Side-chain swaps in a nanobody against a Prevotella DUF721 protein

The target is a DUF721 domain-containing protein from unclassified Prevotella.

Target sequence, possibly a single domain: MKRSEAKSLGQIIDEAINMTGQADDFNAYRLSSLWPDVVGQAINRMTTRRYVDSNHIFHVYLTSAVVKNELSFNRTALVEALNKAVGSTVITDIKFH

Starting nanobody: QVQLQESGGGLEQAGDSLRLSCAASGLSSSYLAAGWFRQAPGKEREFVAYIRVIFSPTYYTNSVKGRFTISRDNAKNTVYLQMNSLKPEDTAVYYCARSFTLKDLPSEEVYDYWGQGTQVTVSS

Predicted structure:
Amino acid sequence: MKRSEAKSLGQIIDEAINMTGQADDFNAYRLSSLWPDVVGQAINRMTTRRYVDSNHIFHVYLTSAVVKNELSFNRTALVEALNKAVGSTVITDIKFH
Amino acid sequence: QVQLQESGGGLEQAGDSLRLSCAASGLSSSYLAAGWFRQAPGKEREFVAYIRVIFSPTYYTNSVKGRFTISRDNAKNTVYLQMNSLKPEDTAVYYCARSFTLKDLPSEEVYDYWGQGTQVTVSS
Repeated sequence: MKRSEAKSLGQIIDEAINMTGQADDFNAYRLSSLWPDVVGQAINRMTTRRYVDSNHIFHVYLTSAVVKNELSFNRTALVEALNKAVGSTVITDIKFH
Repeated sequence: QVQLQESGGGLEQAGDSLRLSCAASGLSSSYLAAGWFRQAPGKEREFVAYIRVIFSPTYYTNSVKGRFTISRDNAKNTVYLQMNSLKPEDTAVYYCARSFTLKDLPSEEVYDYWGQGTQVTVSS
């Protein structure tokens, strides 16, 4: 499920018009786009899909079980780093798949 | 906010060892990387070492490889720099720093929090 990253141009325009009521959706998209900057290129290349859901959970899909387990041990630091990179509290948790 | 405080600096003789500590306090102490930098009088601040939280790899500038070791103690929220075989050219103010990124860690620009520095002086 990756609807936040597959939005049409019309949907993006509608979200901009409703920014005050839907700032969370805009920030969710920004948070997802900042993943490479937070984790670096090596981990980003192992990431096949990522998105924030409506419950404020960041979903990250990885090709390596070893990387998945290591990131899971550092979940709290990653949540804080991603929220800091956006500049607001967007997510409360990350689920690695 | 996170506050970083270095300690353990002092006056040593060449060949001696010294351990620097960097303790963090504040509401949140999370980080993805920690680093040590140093600044000798009249010189620009330079990278010394970093440690990443993910898989805990370390990296050192060439002039300190084999002599310095960076490590961390999560229970104490503290990062260390063990400095062995000290040389007069190690004389500097040493700064610890923390980053919320795993990218470009020798660059001081990616570090979000900095300590105030501790003086290390090595005489011949």

All structures and binding effects here come from computation rather than measurement.

The first variant is R52S+F55G, in the nanobody's CDR2 (numbered sequentially along the chain). Arg52 only grazes the target's Val39, while Phe55 lies against Val66, Val67 and Glu70 and hydrogen-bonds to Glu70 through its backbone. Predicted affinity falls sharply, and no reliable pose emerges. Stripping the ring from that hydrophobic patch is the likelier cause.

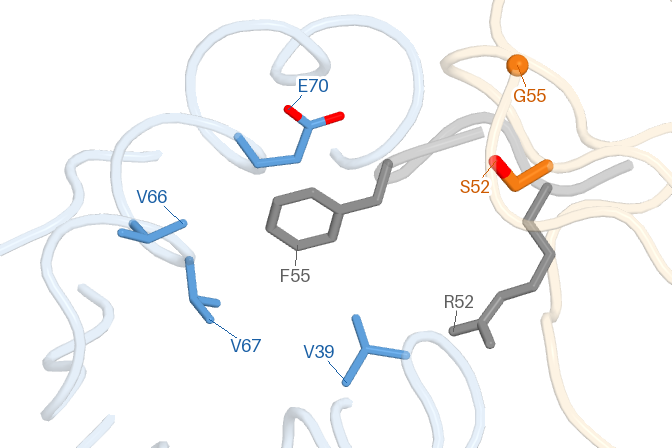
F55G+R52S laid onto the earlier pose near target Val39, Val66, Val67 and Glu70, with old side chains gray, new ones orange and the target blue. In every panel, a dashed line is a polar contact in that particular model; a bond that most other predictions lack is treated as absent in the text.

L32F+F100M changes two residues on one target helix, where Leu32 touches Ala77, Leu78 and Ala81, and Phe100 touches Glu80, Ala81 and Lys84. The variant badly underperforms the starting design in silico and cannot be placed with confidence. Both replacements are hydrophobic, so shape probably matters here too.

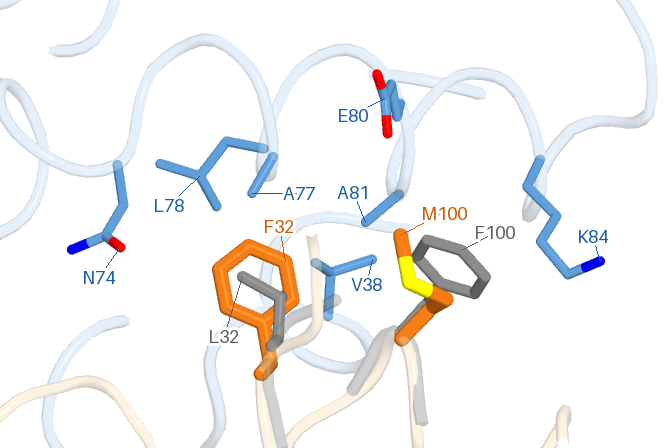
L32F+F100M with target Ala77, Leu78, Glu80, Ala81 and Lys84.

S30L+F55V replaces the Phe55 ring along with Ser30, which rests on the target's Ala77 and Glu80 and hydrogen-bonds to the latter. The pair is predicted to diminish binding greatly, leaving no convincing pose. Leucine cannot make serine's hydrogen bond and valine has less reach than phenylalanine, so either could be responsible.

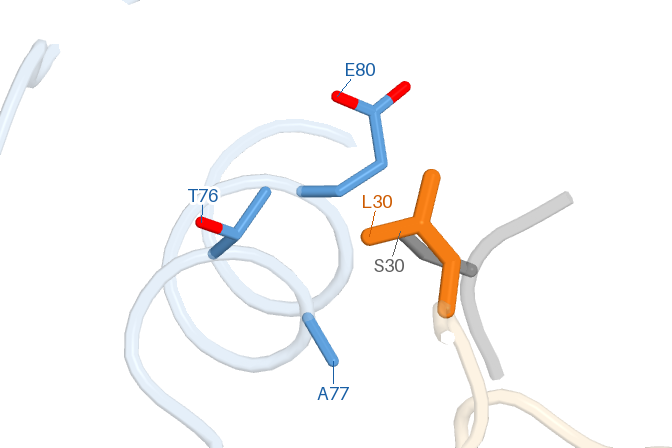
S30L beside target Thr76, Ala77 and Glu80.

Next comes V53A+T101K. Val53 leans on the target's Asn74, and Thr101 hydrogen-bonds to the backbone of Asp37 and Val38. Predicted affinity rises, making this the best design so far. Yet Ala53 only brushes Glu70 and Asn74, Lys101 finds no steady partner, and the binder's Leu102 loses its backbone bond to Val38. The contacts do not explain the gain.

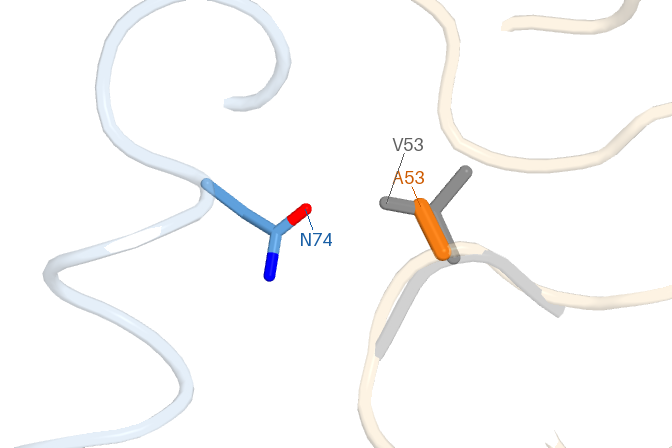
V53A next to target Asn74.

On that new background, L32E+F55P alters the leucine facing target Leu78 and the ring covering Val66 and Val67. The result is computed to be strongly unfavorable, with no dependable pose. A carboxylate would be costly to bury among nonpolar side chains, and proline lacks both the aromatic ring and a backbone NH to offer Glu70.

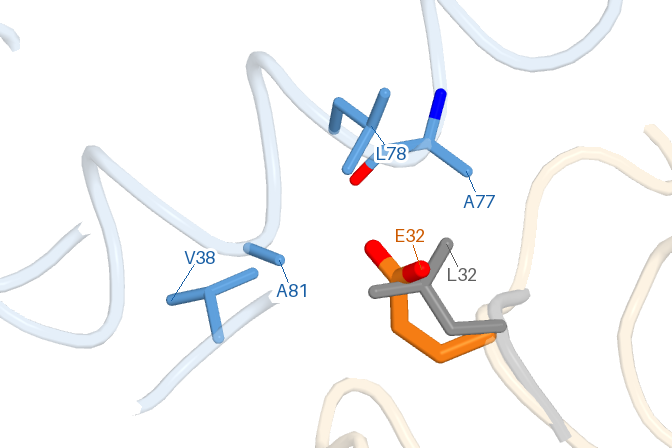
L32E laid onto the earlier pose, among target Val38, Ala77, Leu78 and Ala81.

I54V+P57S shortens Ile54, which contacts the target's Leu71 and Asn74, and replaces Pro57, which has no lasting contact. This variant outperforms the best design so far in silico, and both swaps are carried forward. Val54 keeps Leu71, while Ser57 stays off the target. Elsewhere, the binder's Ala53 backbone bonds to Asn74, Lys101 forms a salt bridge with Asp37, and Leu102 regains its bond to Val38. A slimmer, more flexible CDR2 may let both loops settle better.

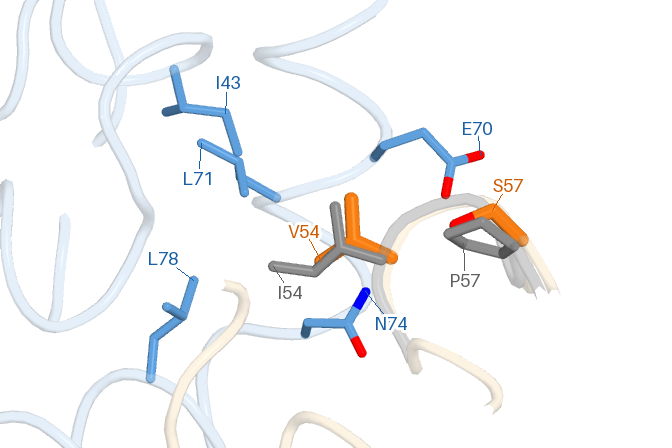
I54V+P57S with target Ile43, Glu70, Leu71, Asn74 and Leu78.

In L32Q+F100Y, the outgoing leucine sits on target Ala77 and Leu78, and the phenylalanine on Glu80, Ala81 and Lys84. By the score the variant is far inferior, and its placement is uncertain. Both swaps bring polar groups into packed positions, where they may lose water without finding a partner.

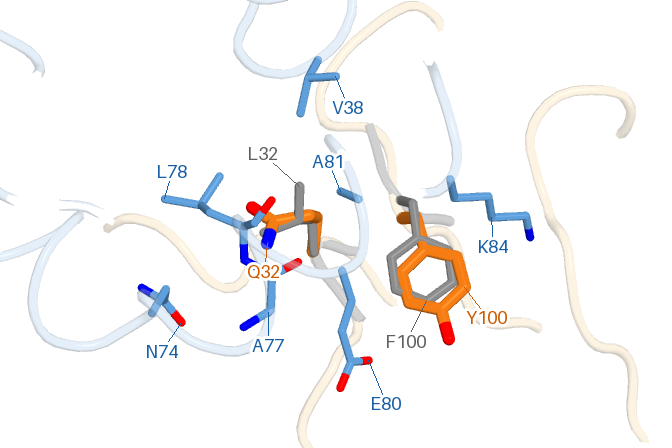
L32Q+F100Y near target Ala77, Leu78, Glu80, Ala81 and Lys84.

F55Y+D112S adds a hydroxyl to the ring on target Val66, Val67 and Glu70, and trims Asp112, which lies against target Lys84. Predicted affinity falls steeply, with no trustworthy pose. The ring's site may have no room for a hydroxyl, though losing a negative charge near Lys84 could also matter.

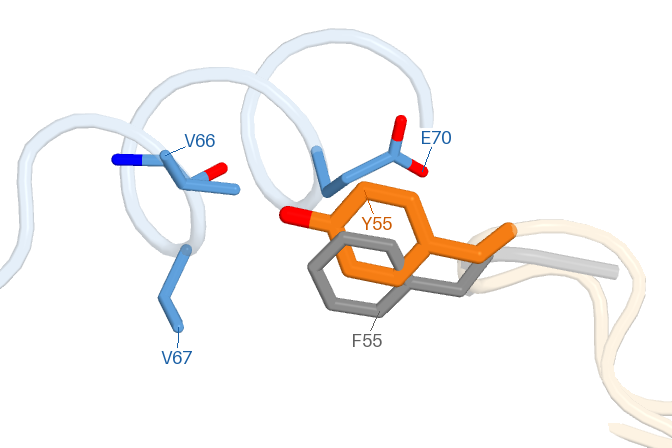
F55Y laid onto the earlier pose, by target Val66, Val67 and Glu70.

F100L+K101I changes neighbors in CDR3: Phe100, spanning the target's Glu80, Ala81 and Lys84, and Lys101, paired with Asp37. The combination is computed to be highly unfavorable. Leu100 reaches only Ala81, and Ile101 trades the salt bridge for contact with Val38. The binder's Lys103 and Asp112 also slip off Gly40 and Lys84, respectively, suggesting that the whole loop loosens.

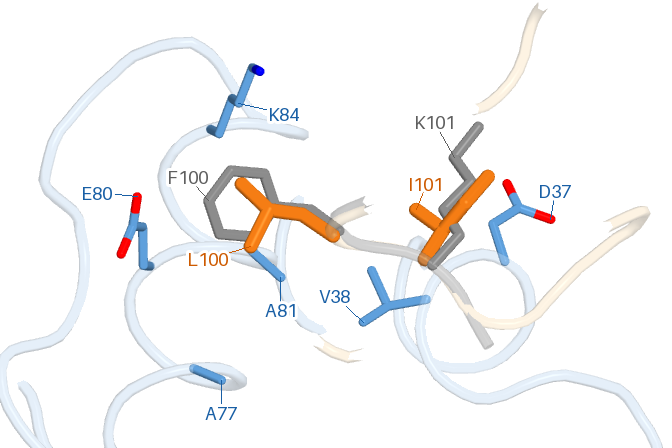
F100L+K101I with target Asp37, Val38, Glu80, Ala81 and Lys84.

F100L+K101T replaces the same ring and salt-bridging lysine, this time restoring the original threonine. It underperforms the best design so far in silico, though less severely. Leu100 touches target Glu80 and Ala81, Thr101 bonds to the backbone of Asp37 and Val38, and the Gly40 and Lys84 contacts are again lost. These two variants differ only at 101, so threonine suits that spot better than isoleucine, probably because it can hydrogen-bond.

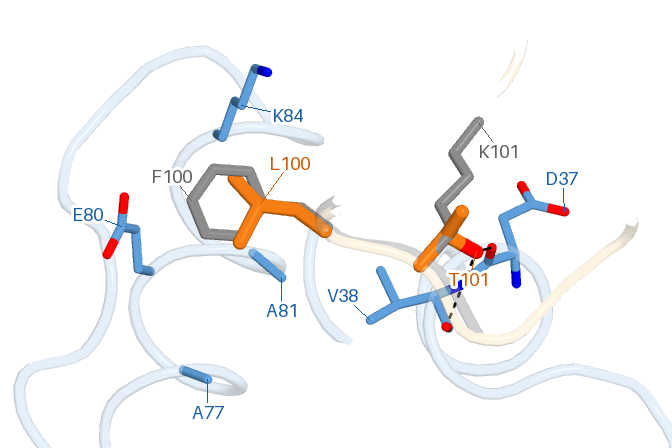
F100L+K101T with target Asp37, Val38, Glu80, Ala81 and Lys84.

L32V+L102A shrinks two leucines. Leu32 meets the target's Ala77 and Leu78, while Leu102 lies on Val39 and pairs backbone to backbone with Val38. The swaps are predicted to diminish binding severely, and no clear pose remains. Shorter side chains plausibly leave gaps at these hydrophobic contacts.

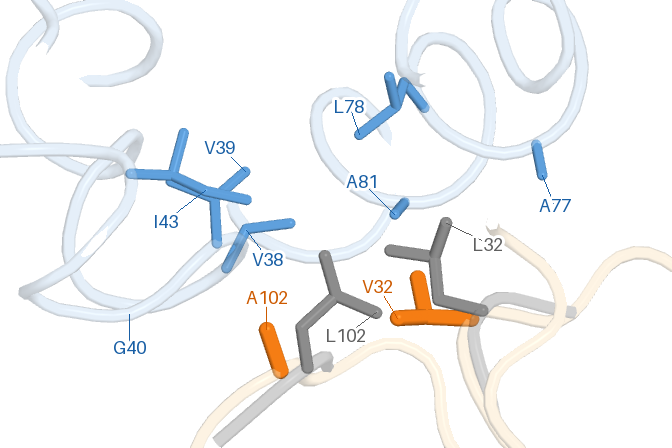
L32V+L102A laid onto the earlier pose, with target Val38, Val39, Ala77 and Leu78.

L32Y+Y113Q puts a ring in place of the leucine on target Ala77 and Leu78, and removes Tyr113, which just skims Lys84. This variant is much inferior by the score and has no reliable pose. Leu32 may offer a fit that larger, smaller and polar residues all miss, although it is never swapped alone.

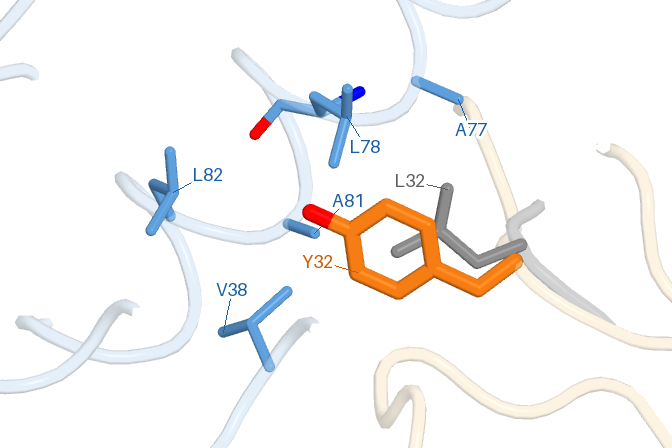
L32Y laid onto the earlier pose, among target Val38, Ala77, Leu78, Ala81 and Leu82.

R52K+K103R exchanges basic residues. Arg52 now has no steady contact, whereas Lys103 touches the target's Asp37 and Gly40 and forms a salt bridge with Asp37. The pair is predicted to boost binding and becomes the best design so far. Arg103 gives up Gly40 but keeps the bridge and adds a hydrogen bond to the Asp37 backbone, and the binder's Lys101 now presses against Asp37 too. Since Lys52 stays clear of the target, arginine's broad hydrogen-bonding head is the likelier contributor.

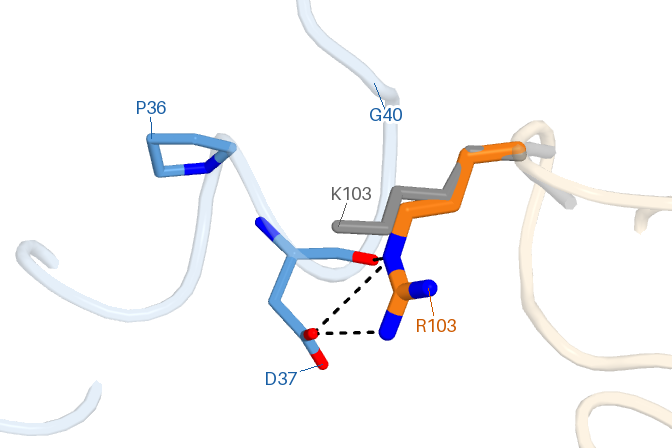
K103R beside target Pro36, Asp37 and Gly40.

R103H+D112N swaps that arginine on target Asp37 and the aspartate against target Lys84. Predicted affinity falls. His103 keeps the backbone bond and touches Gly40 but makes no salt bridge, and Lys101 sits less snugly on Asp37. Asn112 hardly reaches Lys84, although the binder's Tyr113 now bonds to it. Weaker charge pairing seems the likely cost.

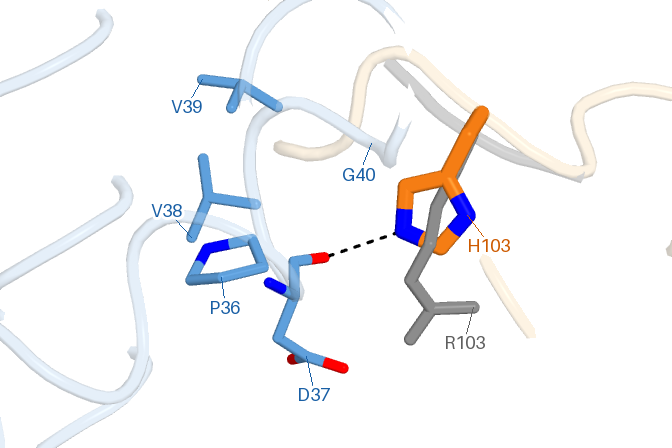
R103H with target Pro36 through Gly40.

S30G+A53S involves Ser30, which touches target Ala77 and bonds to Glu80, and Ala53, whose backbone bonds to Asn74. Predicted affinity is essentially unchanged, and the swaps are not kept. Gly30 only grazes Glu80, but Ser53 adds a side-chain bond to Asn74 and the binder's Leu32 reaches Ala81. Gains and losses may cancel.

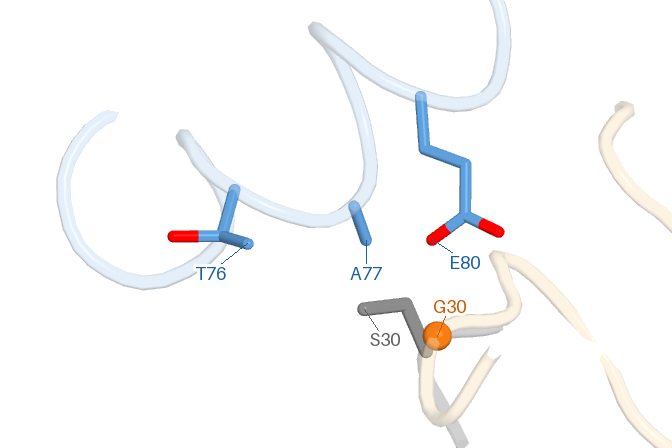
S30G near target Thr76, Ala77 and Glu80.

A53V+K101T returns two positions to their starting residues, replacing the alanine bonded to target Asn74 and the lysine bridging to Asp37. The reversal is computed to be unfavorable. Val53 rests on Asn74 without the hydrogen bond, and Thr101 simply touches Val38. The lost polar interactions apparently outweigh a contact gained between the binder's Leu32 and Ala81.

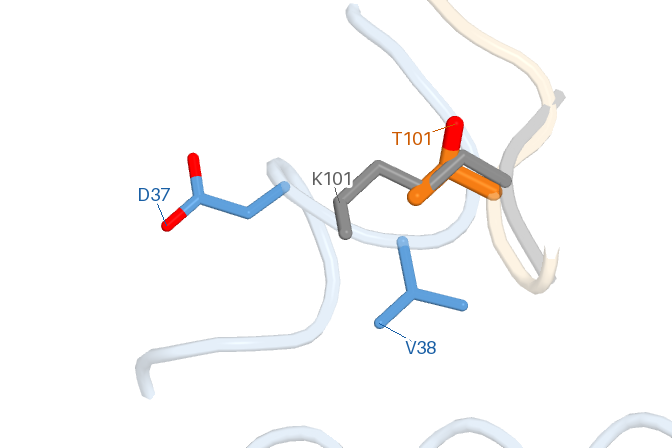
K101T beside target Asp37 and Val38.

L102N+Y113D replaces the leucine on target Val38 and Val39 and the tyrosine at the edge of Lys84. The variant underperforms in silico. Asn102 retains leucine's contacts and adds a bond to the Val39 backbone, while Asp113 has no steady partner. The binder's Asp112 leaves Lys84, and its Ser30 shifts to touch Thr76 and bond to Glu80 through backbone instead of side chain. The added bond at 102 may not repay the burial of an amide, or Asp113 may disturb its acidic neighbor.

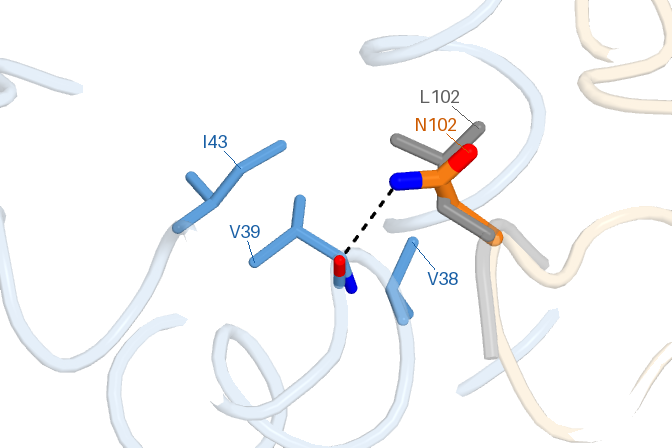
L102N with target Val38, Val39 and Ile43.

The best design overall is R52K+V53A+I54V+P57S+T101K+K103R. It is far superior to the start by the score, and its interface is predicted with confidence.

Final nanobody: QVQLQESGGGLEQAGDSLRLSCAASGLSSSYLAAGWFRQAPGKEREFVAYIKAVFSSTYYTNSVKGRFTISRDNAKNTVYLQMNSLKPEDTAVYYCARSFKLRDLPSEEVYDYWGQGTQVTVSS

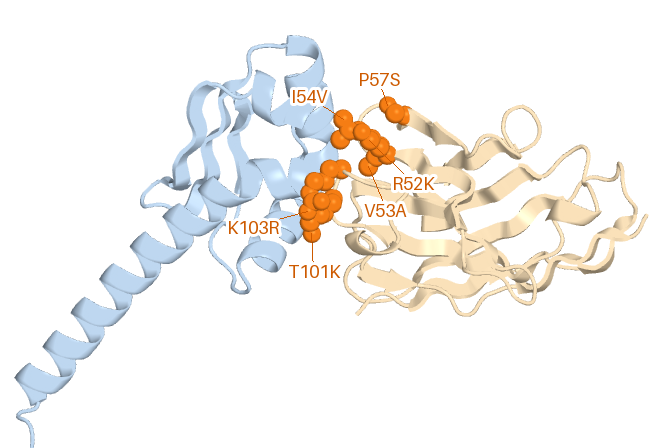
The final complex, with the target pale blue, the binder pale orange and side chains that differ from the start as orange spheres.

Against this target, the predictions favor closely fitted hydrophobic side chains: the binder's Leu32 on Ala77 and Leu78, Phe55 on Val66, Val67 and Glu70, Phe100 across Glu80, Ala81 and Lys84, and Leu102 on Val39, with its backbone bonded to Val38. Around these they favor lysine at 101 and arginine at 103 to engage the target's Asp37, and compact residues at 53 and 54 beside its Asn74 and Leu71. The favored design also keeps Ser28 and Ser30 bonded to target Glu80, and Asp112 against Lys84.

The predictions argue against resizing the hydrophobic anchors or making them polar, especially at 32 and 55, and against removing the positive charges facing Asp37. Because the swaps come in pairs, most of these single-position preferences remain inferences.